# A Nanobody at the Helix and Strand Surface of a Putative Quinol Monooxygenase

The binder covered a surface where a helix, a loop and a strand lie together on a putative quinol monooxygenase from Alphaproteobacteria. All structures and binding effects described here came from computer prediction, not from experiment.

Target sequence: MTQRDQLTAAEIRLIAIVQAKPGHEEAVADILKGAVELSRNEEGCLEYSLHRDREAAGRFVFIECWANADALAAHEQTAHFLHLGELLPQHIDGAVDILKLQSLY

Starting nanobody: QVQLQESGGGLVMTGGSLRLSCAVSGRTRIINEMAWFRQAPGKEREFVSGMYLYSGKTYSADSVKDRFTISRDKTKNTVYLQMNSLKPEDTAVYYCAAGGWFRTSPPYSEEAYAYWGQGTQVTVSS

In silico complex, binder last:
Amino acid sequence: MTQRDQLTAAEIRLIAIVQAKPGHEEAVADILKGAVELSRNEEGCLEYSLHRDREAAGRFVFIECWANADALAAHEQTAHFLHLGELLPQHIDGAVDILKLQSLY
Amino acid sequence: QVQLQESGGGLVMTGGSLRLSCAVSGRTRIINEMAWFRQAPGKEREFVSGMYLYSGKTYSADSVKDRFTISRDKTKNTVYLQMNSLKPEDTAVYYCAAGGWFRTSPPYSEEAYAYWGQGTQVTVSS
Repeated sequence: MTQRDQLTAAEIRLIAIVQAKPGHEEAVADILKGAVELSRNEEGCLEYSLHRDREAAGRFVFIECWANADALAAHEQTAHFLHLGELLPQHIDGAVDILKLQSLY
Repeated sequence: QVQLQESGGGLVMTGGSLRLSCAVSGRTRIINEMAWFRQAPGKEREFVSGMYLYSGKTYSADSVKDRFTISRDKTKNTVYLQMNSLKPEDTAVYYCAAGGWFRTSPPYSEEAYAYWGQGTQVTVSS
């Protein structure tokens, strides 16, 4: 078993999908960018990157990987995570959709 | 942290109308999503209608979408379910539920909601 295979078995991989309201796209982008460096500095953060959908300028995606469930739980208690929860709802359509992923290959 | 209190249930004749209320208190700033669920005797609890509080977007189960309307009073922490053209099969305990700004389950799933009320009985008689 490779090191990658063993880390994948313990890792929490997820996608967070954020849909901005029409006209709020840049406000959402700015809010989301503010969390990136702080999240990358957390213990147990293996990947944390922010992307904009090329075909839908108001759709943003975080691609994340956490070393284990405890690391993700700690992330959800950080000031920068809680700050997202205070700012985002007025600028987005719906809620942020989290897809926790299981690798098939 | 968040408390939900339903009211407005009761007995109503087939074809009648009823409005349920859900008062929300506590740390309401973390709430972005509200929904109504119902549980008929001997059945699993099922989704009825929901809304996103900041955007105002609403969604309803197909079985009620042209009869039930969810709404909120923006000056109060209160969400309503207006139920029209009631049928005997609408008889159930109705629950108010609340969720935050992110979720890992679809909005029609109980798992999407962290906070629940005690329920209010709606009985539709022939």

Numbering runs sequentially along each chain, without an antibody scheme. The site comprised target F81 to P89 in the helix, I92 to V96 in the loop, and D97 and I98 in the strand. Mutations always refer to the nanobody, and each variant was built on, and compared with, the incumbent, the best design so far.

## 1. Y52Q/Y54P

In CDR2, Y52 lay against target G94 and A95, and Y54 against target P89 and Q90. When both were replaced, the binder was predicted to bind better, and the variant became the incumbent.

Q52 retained target G94, P54 met target K21 and D93, and binder N32 gained a hydrogen bond to the target P89 backbone. Smaller side chains may have let the loops settle closer, although neither mutation could be credited alone.

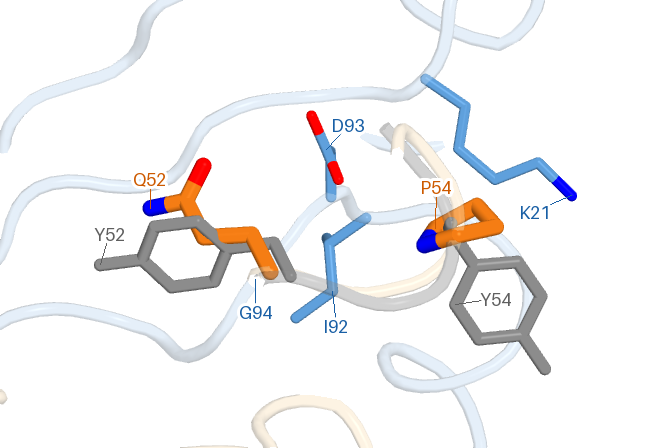
Y52Q/Y54P near target K21, D93 and G94, with the old binder laid onto the new pose, old side chains gray, new ones orange and target residues blue. The close-ups each come from a single predicted structure, whose polar contacts are dashed; the discussion ignores those that don't recur across predictions.

## 2. N32F/T104Y

N32 in CDR1 touched target P89 and G94, hydrogen-bonding to the P89 backbone, while T104 in CDR3 touched target I98. Predicted binding with N32F/T104Y held roughly steady, and the incumbent stayed.

F32 traded the hydrogen bond for added packing on target I92 and A95, and Y104 reached target K100 and hydrogen-bonded to E76. Binder L53 lost its backbone bond to target G94, so gains and losses may have cancelled.

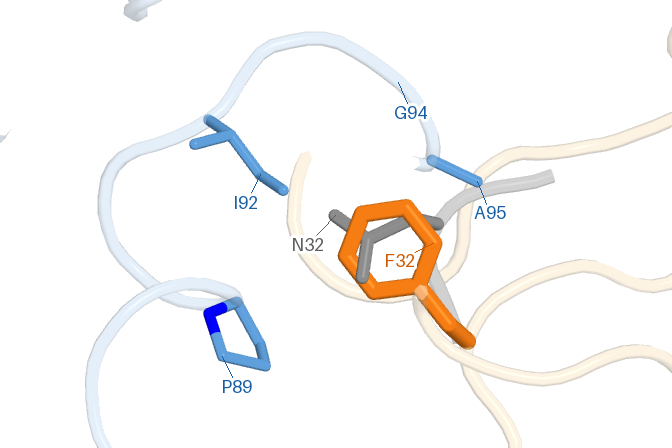
N32F beside target P89, I92, G94 and A95.

## 3. N32F/P107R

The same mutation of N32 was paired with one at P107, a CDR3 residue without steady target contact. In this binder, the pair reduced predicted binding and was discarded.

F32 packed as in the previous variant, and R107 found no lasting partner. Binder E33 slipped off target G94, and binder R103 off target A95, possibly displaced by the large ring.

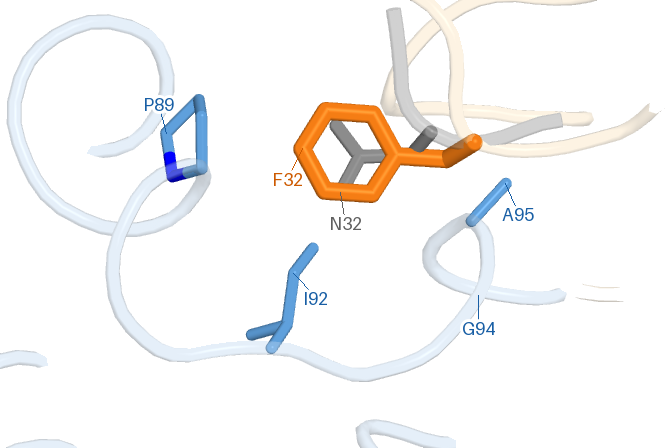
N32F with target P89, I92, G94 and A95.

## 4. E33P/S55V

E33 touched target G94 and A95 and hydrogen-bonded to the A95 backbone, while S55 hydrogen-bonded to target D93. Following E33P/S55V, the binder was predicted to bind far more weakly.

The complex could not be placed with confidence. Proline lacks an amide hydrogen and valine a hydroxyl, so either could have disrupted polar pairing with the target loop.

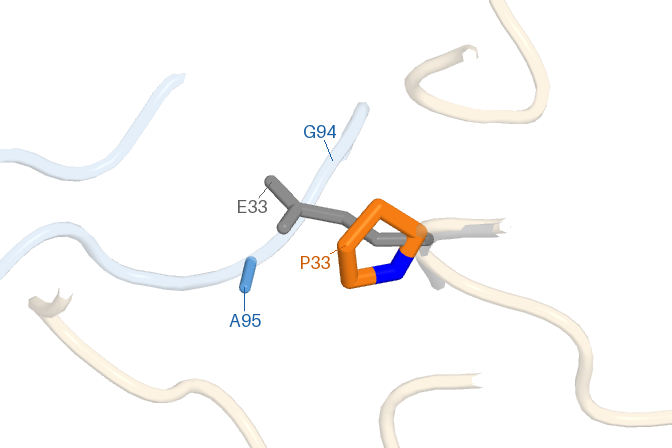
E33P near target G94 and A95, with the variant laid onto the earlier design's pose.

## 5. F102W/R103F

F102 rested on target F81, V96 and I98. R103 paired its backbone with target V96 and I98 and formed a salt bridge with D97. When both were mutated, the binder was expected to bind far worse.

No reliable arrangement emerged. Phenylalanine could not supply the salt bridge, and tryptophan may have crowded its site, but their effects were inseparable.

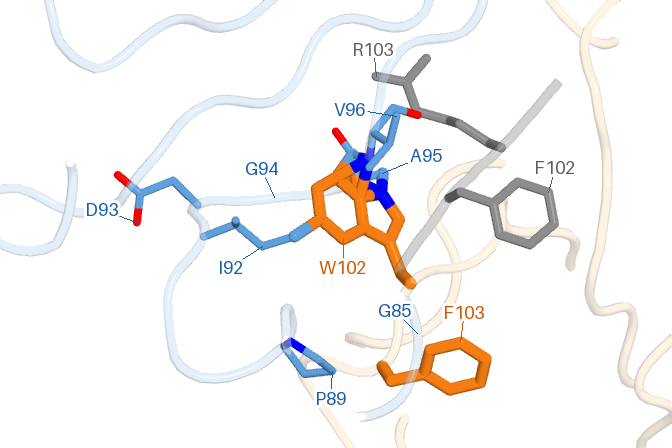
F102W/R103F, with target G85, P89 and I92 to V96 drawn.

## 6. R29Y/W101L

The backbone of R29 hydrogen-bonded to target Q90. W101 lay against target F81, L84, G85, L88, P89 and V96. Modelled binding with R29Y/W101L worsened sharply.

The docking was too uncertain to interpret. Losing the broad indole ring was a plausible cause, though R29Y may have contributed.

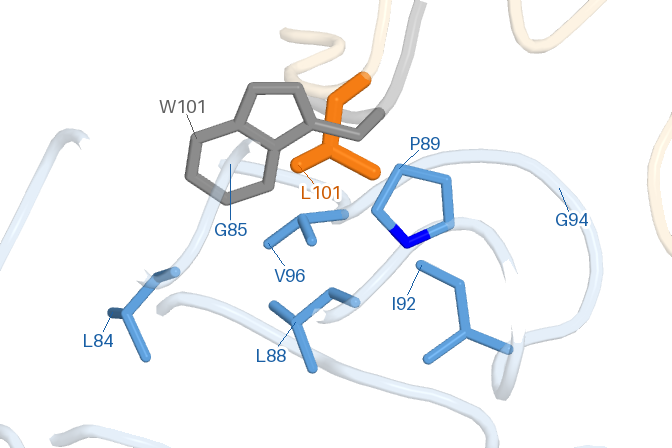
W101L among target L84, G85, L88, P89 and V96.

## 7. P54K/T104Q

P54 sat against target K21 and D93, and T104 against target I98. In this binder, P54K/T104Q greatly reduced predicted binding.

No dependable pose was available to explain the loss. Lysine might have forfeited proline's rigidity or been repelled by target K21.

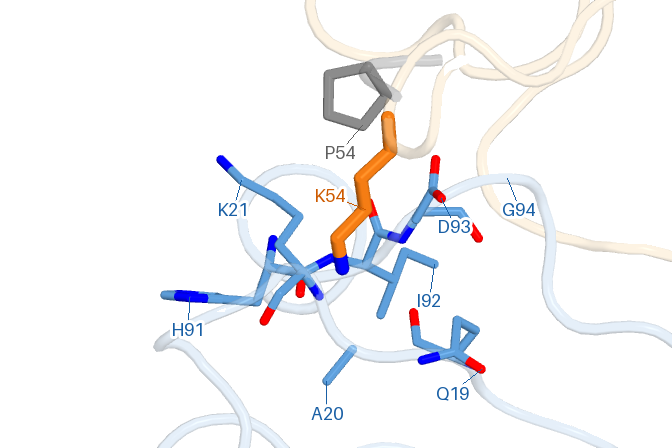
P54K near target K21, D93 and G94, with the variant laid onto the earlier design's pose.

## 8. E33M/W101L

E33 hydrogen-bonded to the target A95 backbone, and W101 bridged the target's helix and V96. Following E33M/W101L, computed binding was much weaker.

M33 touched target A95 without the hydrogen bond. L101 kept its backbone bond to target V96 and reached I92, but left F81, L84 and L88. Both the polar and the hydrophobic losses probably mattered.

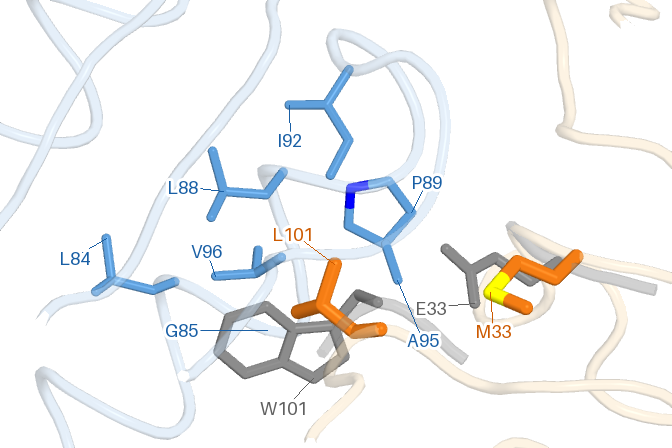
E33M/W101L near target L84, L88, A95 and V96.

## 9. N32L

N32 still touched target P89 and G94 and hydrogen-bonded to the P89 backbone. With leucine there, the binder was predicted to bind better, and N32L was carried forward.

L32 gave up the hydrogen bond but extended its packing to target I92 and A95. This largely nonpolar patch apparently suited a compact hydrocarbon better than an amide.

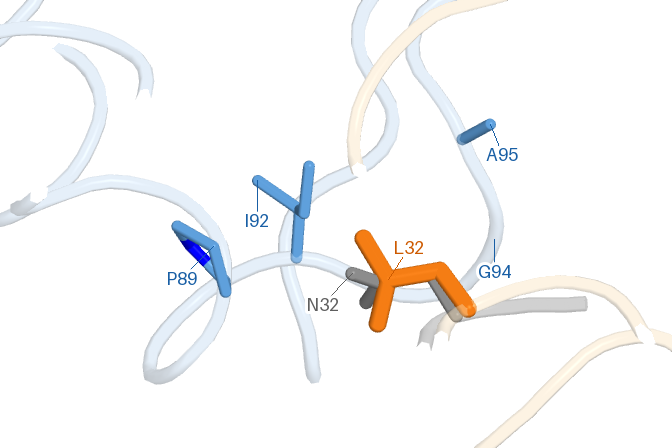
N32L against target P89, I92, G94 and A95.

## 10. P107R

P107, which had no steady target contact, was now mutated alone. Predicted binding with P107R improved, giving a new incumbent.

R107 also made no persistent contact, but binder Q52 gained a hydrogen bond to target D93, and binder R103 regained target A95. The effect may have been indirect, through loop shape or charge. It also cast suspicion on N32F in variant 3.

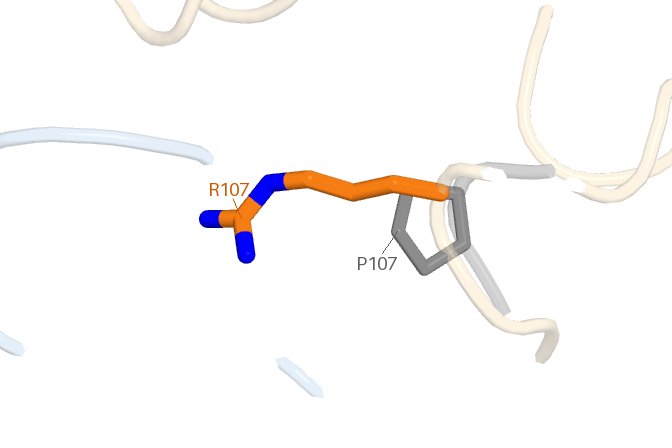
P107R, with no target residue close enough to be drawn.

## 11. R103N

R103 ran along the target strand, with backbone bonds to V96 and I98 and a salt bridge to D97. In this binder, R103N cut predicted binding severely.

N103 only grazed target A95, V96 and I98. Binder R107 took up a salt bridge with target D97 without rescuing the variant. Arginine at 103 therefore seemed to secure the backbone pairing as well as supply charge.

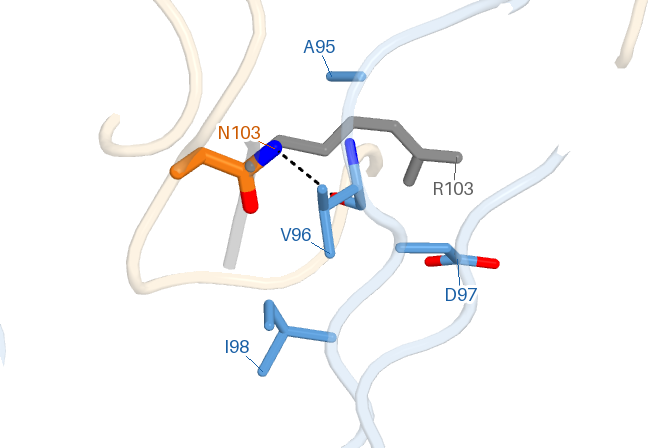
R103N beside target A95, V96, D97 and I98.

## 12. L53I/T104Y

L53 shared a backbone hydrogen bond with target G94, and T104 touched only target I98. Following L53I/T104Y, the binder was predicted to bind more strongly, and both mutations entered the incumbent.

I53 preserved the backbone bond. Y104 spread across target L72, E76, I98 and K100 and hydrogen-bonded to E76. Tyrosine's ring and hydroxyl plausibly suited this mixed surface, although a contribution from I53 could not be excluded.

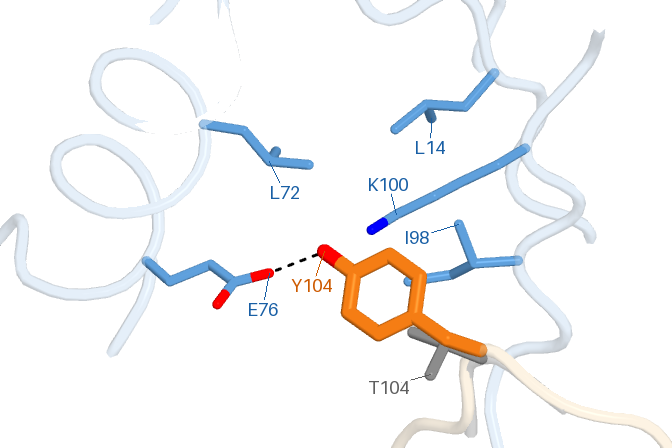
T104Y among target L72, E76, I98 and K100.

## 13. L32F

L32 covered target P89, I92, G94 and A95. When it became phenylalanine, the binder was expected to bind far worse.

F32 touched the same residues, so the contacts did not explain the drop. The rigid ring may have fitted poorly, consistent with neither earlier F32 variant having improved.

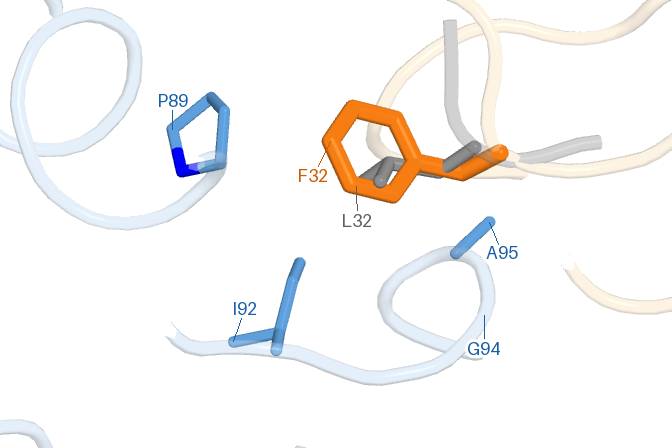
L32F against target P89, I92, G94 and A95.

## 14. P54Y/Y104T

P54 met target K21 and D93, while Y104 spanned target L72, E76, I98 and K100. Predicted binding with these reversions to the starting residues worsened.

Y54 kept proline's partners, but T104 retained only target I98, and binder I53 lost its backbone bond to target G94. Either change could have been responsible.

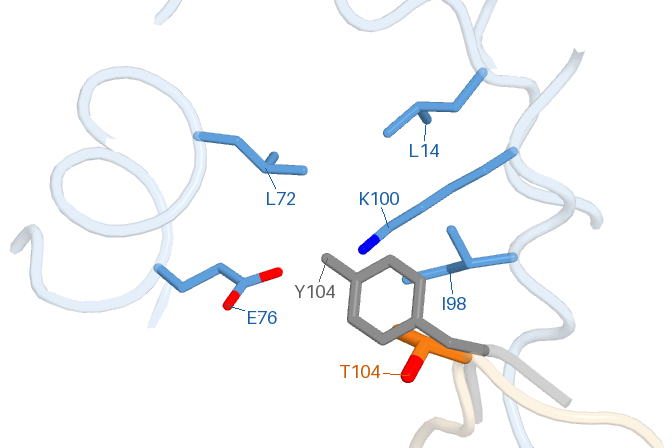
Y104T with target L72, E76, I98 and K100.

## 15. L32V/P54K

L32 lay on target P89, I92, G94 and A95, and P54 on target K21 and D93. In this binder, L32V/P54K lowered computed binding.

V32 fell short of target A95, and K54 turned to hydrogen-bond with target Q90. Binder Q52 and I53 lost their bonds to target D93 and G94, suggesting a looser grip on the loop.

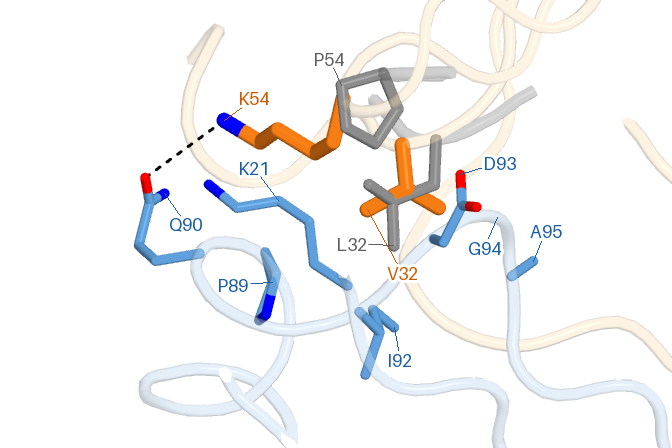
L32V/P54K near target K21, P89, Q90, D93 and A95.

## 16. W101L

W101, mutated alone this time, touched target F81, L84, G85, L88 and V96. Following W101L, the binder was predicted to bind more weakly, and the incumbent stood.

L101 kept the backbone bond to target V96 and touched P89, but lost F81, L84 and L88. Binder Y104 also parted from target E76. Leucine was probably too small to fill this hydrophobic site.

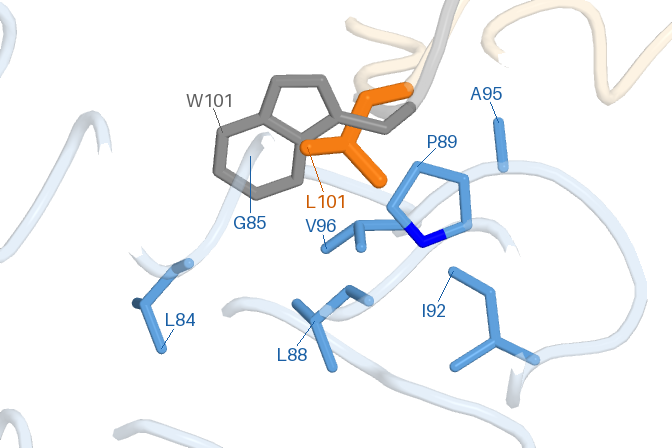
W101L among target L84, G85, L88, P89 and V96.

## What the target wanted

The best design was variant 12, carrying N32L, Y52Q, L53I, Y54P, T104Y and P107R. It had a confidently modelled interface and was predicted to bind far better than the starting nanobody.

Final nanobody: QVQLQESGGGLVMTGGSLRLSCAVSGRTRIILEMAWFRQAPGKEREFVSGMQIPSGKTYSADSVKDRFTISRDKTKNTVYLQMNSLKPEDTAVYYCAAGGWFRYSPRYSEEAYAYWGQGTQVTVSS

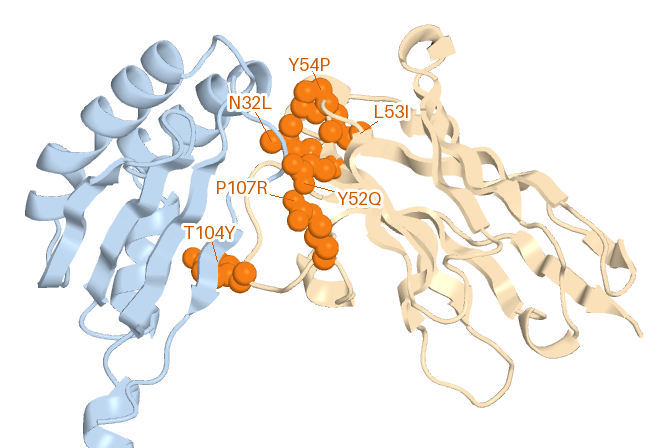
The whole final complex, with the target pale blue, the binder pale orange and side chains differing from the start as orange spheres.

The predictions favored a CDR3 that paired its backbone with target V96 and I98. Binder W101 provided a large aromatic face for the target helix, F102 covered target F81, V96 and I98, and R103 met the acidic target D97. Tyrosine at 104 extended the interface to target L72, E76 and K100, though it was never tested alone. Arginine at 107 helped without steady contact.

At the target loop, the predictions favored a medium-sized aliphatic residue, leucine, at binder position 32. The best design also used E33, Q52, I53 and S55 to hydrogen-bond with target D93 to A95, with a compact proline at 54, although these positions were varied only in pairs.

The clearest changes to avoid were phenylalanine at 32, leucine at 101 and asparagine at 103. Variants that replaced E33 or put lysine at 54 also fared poorly in prediction, always alongside another mutation.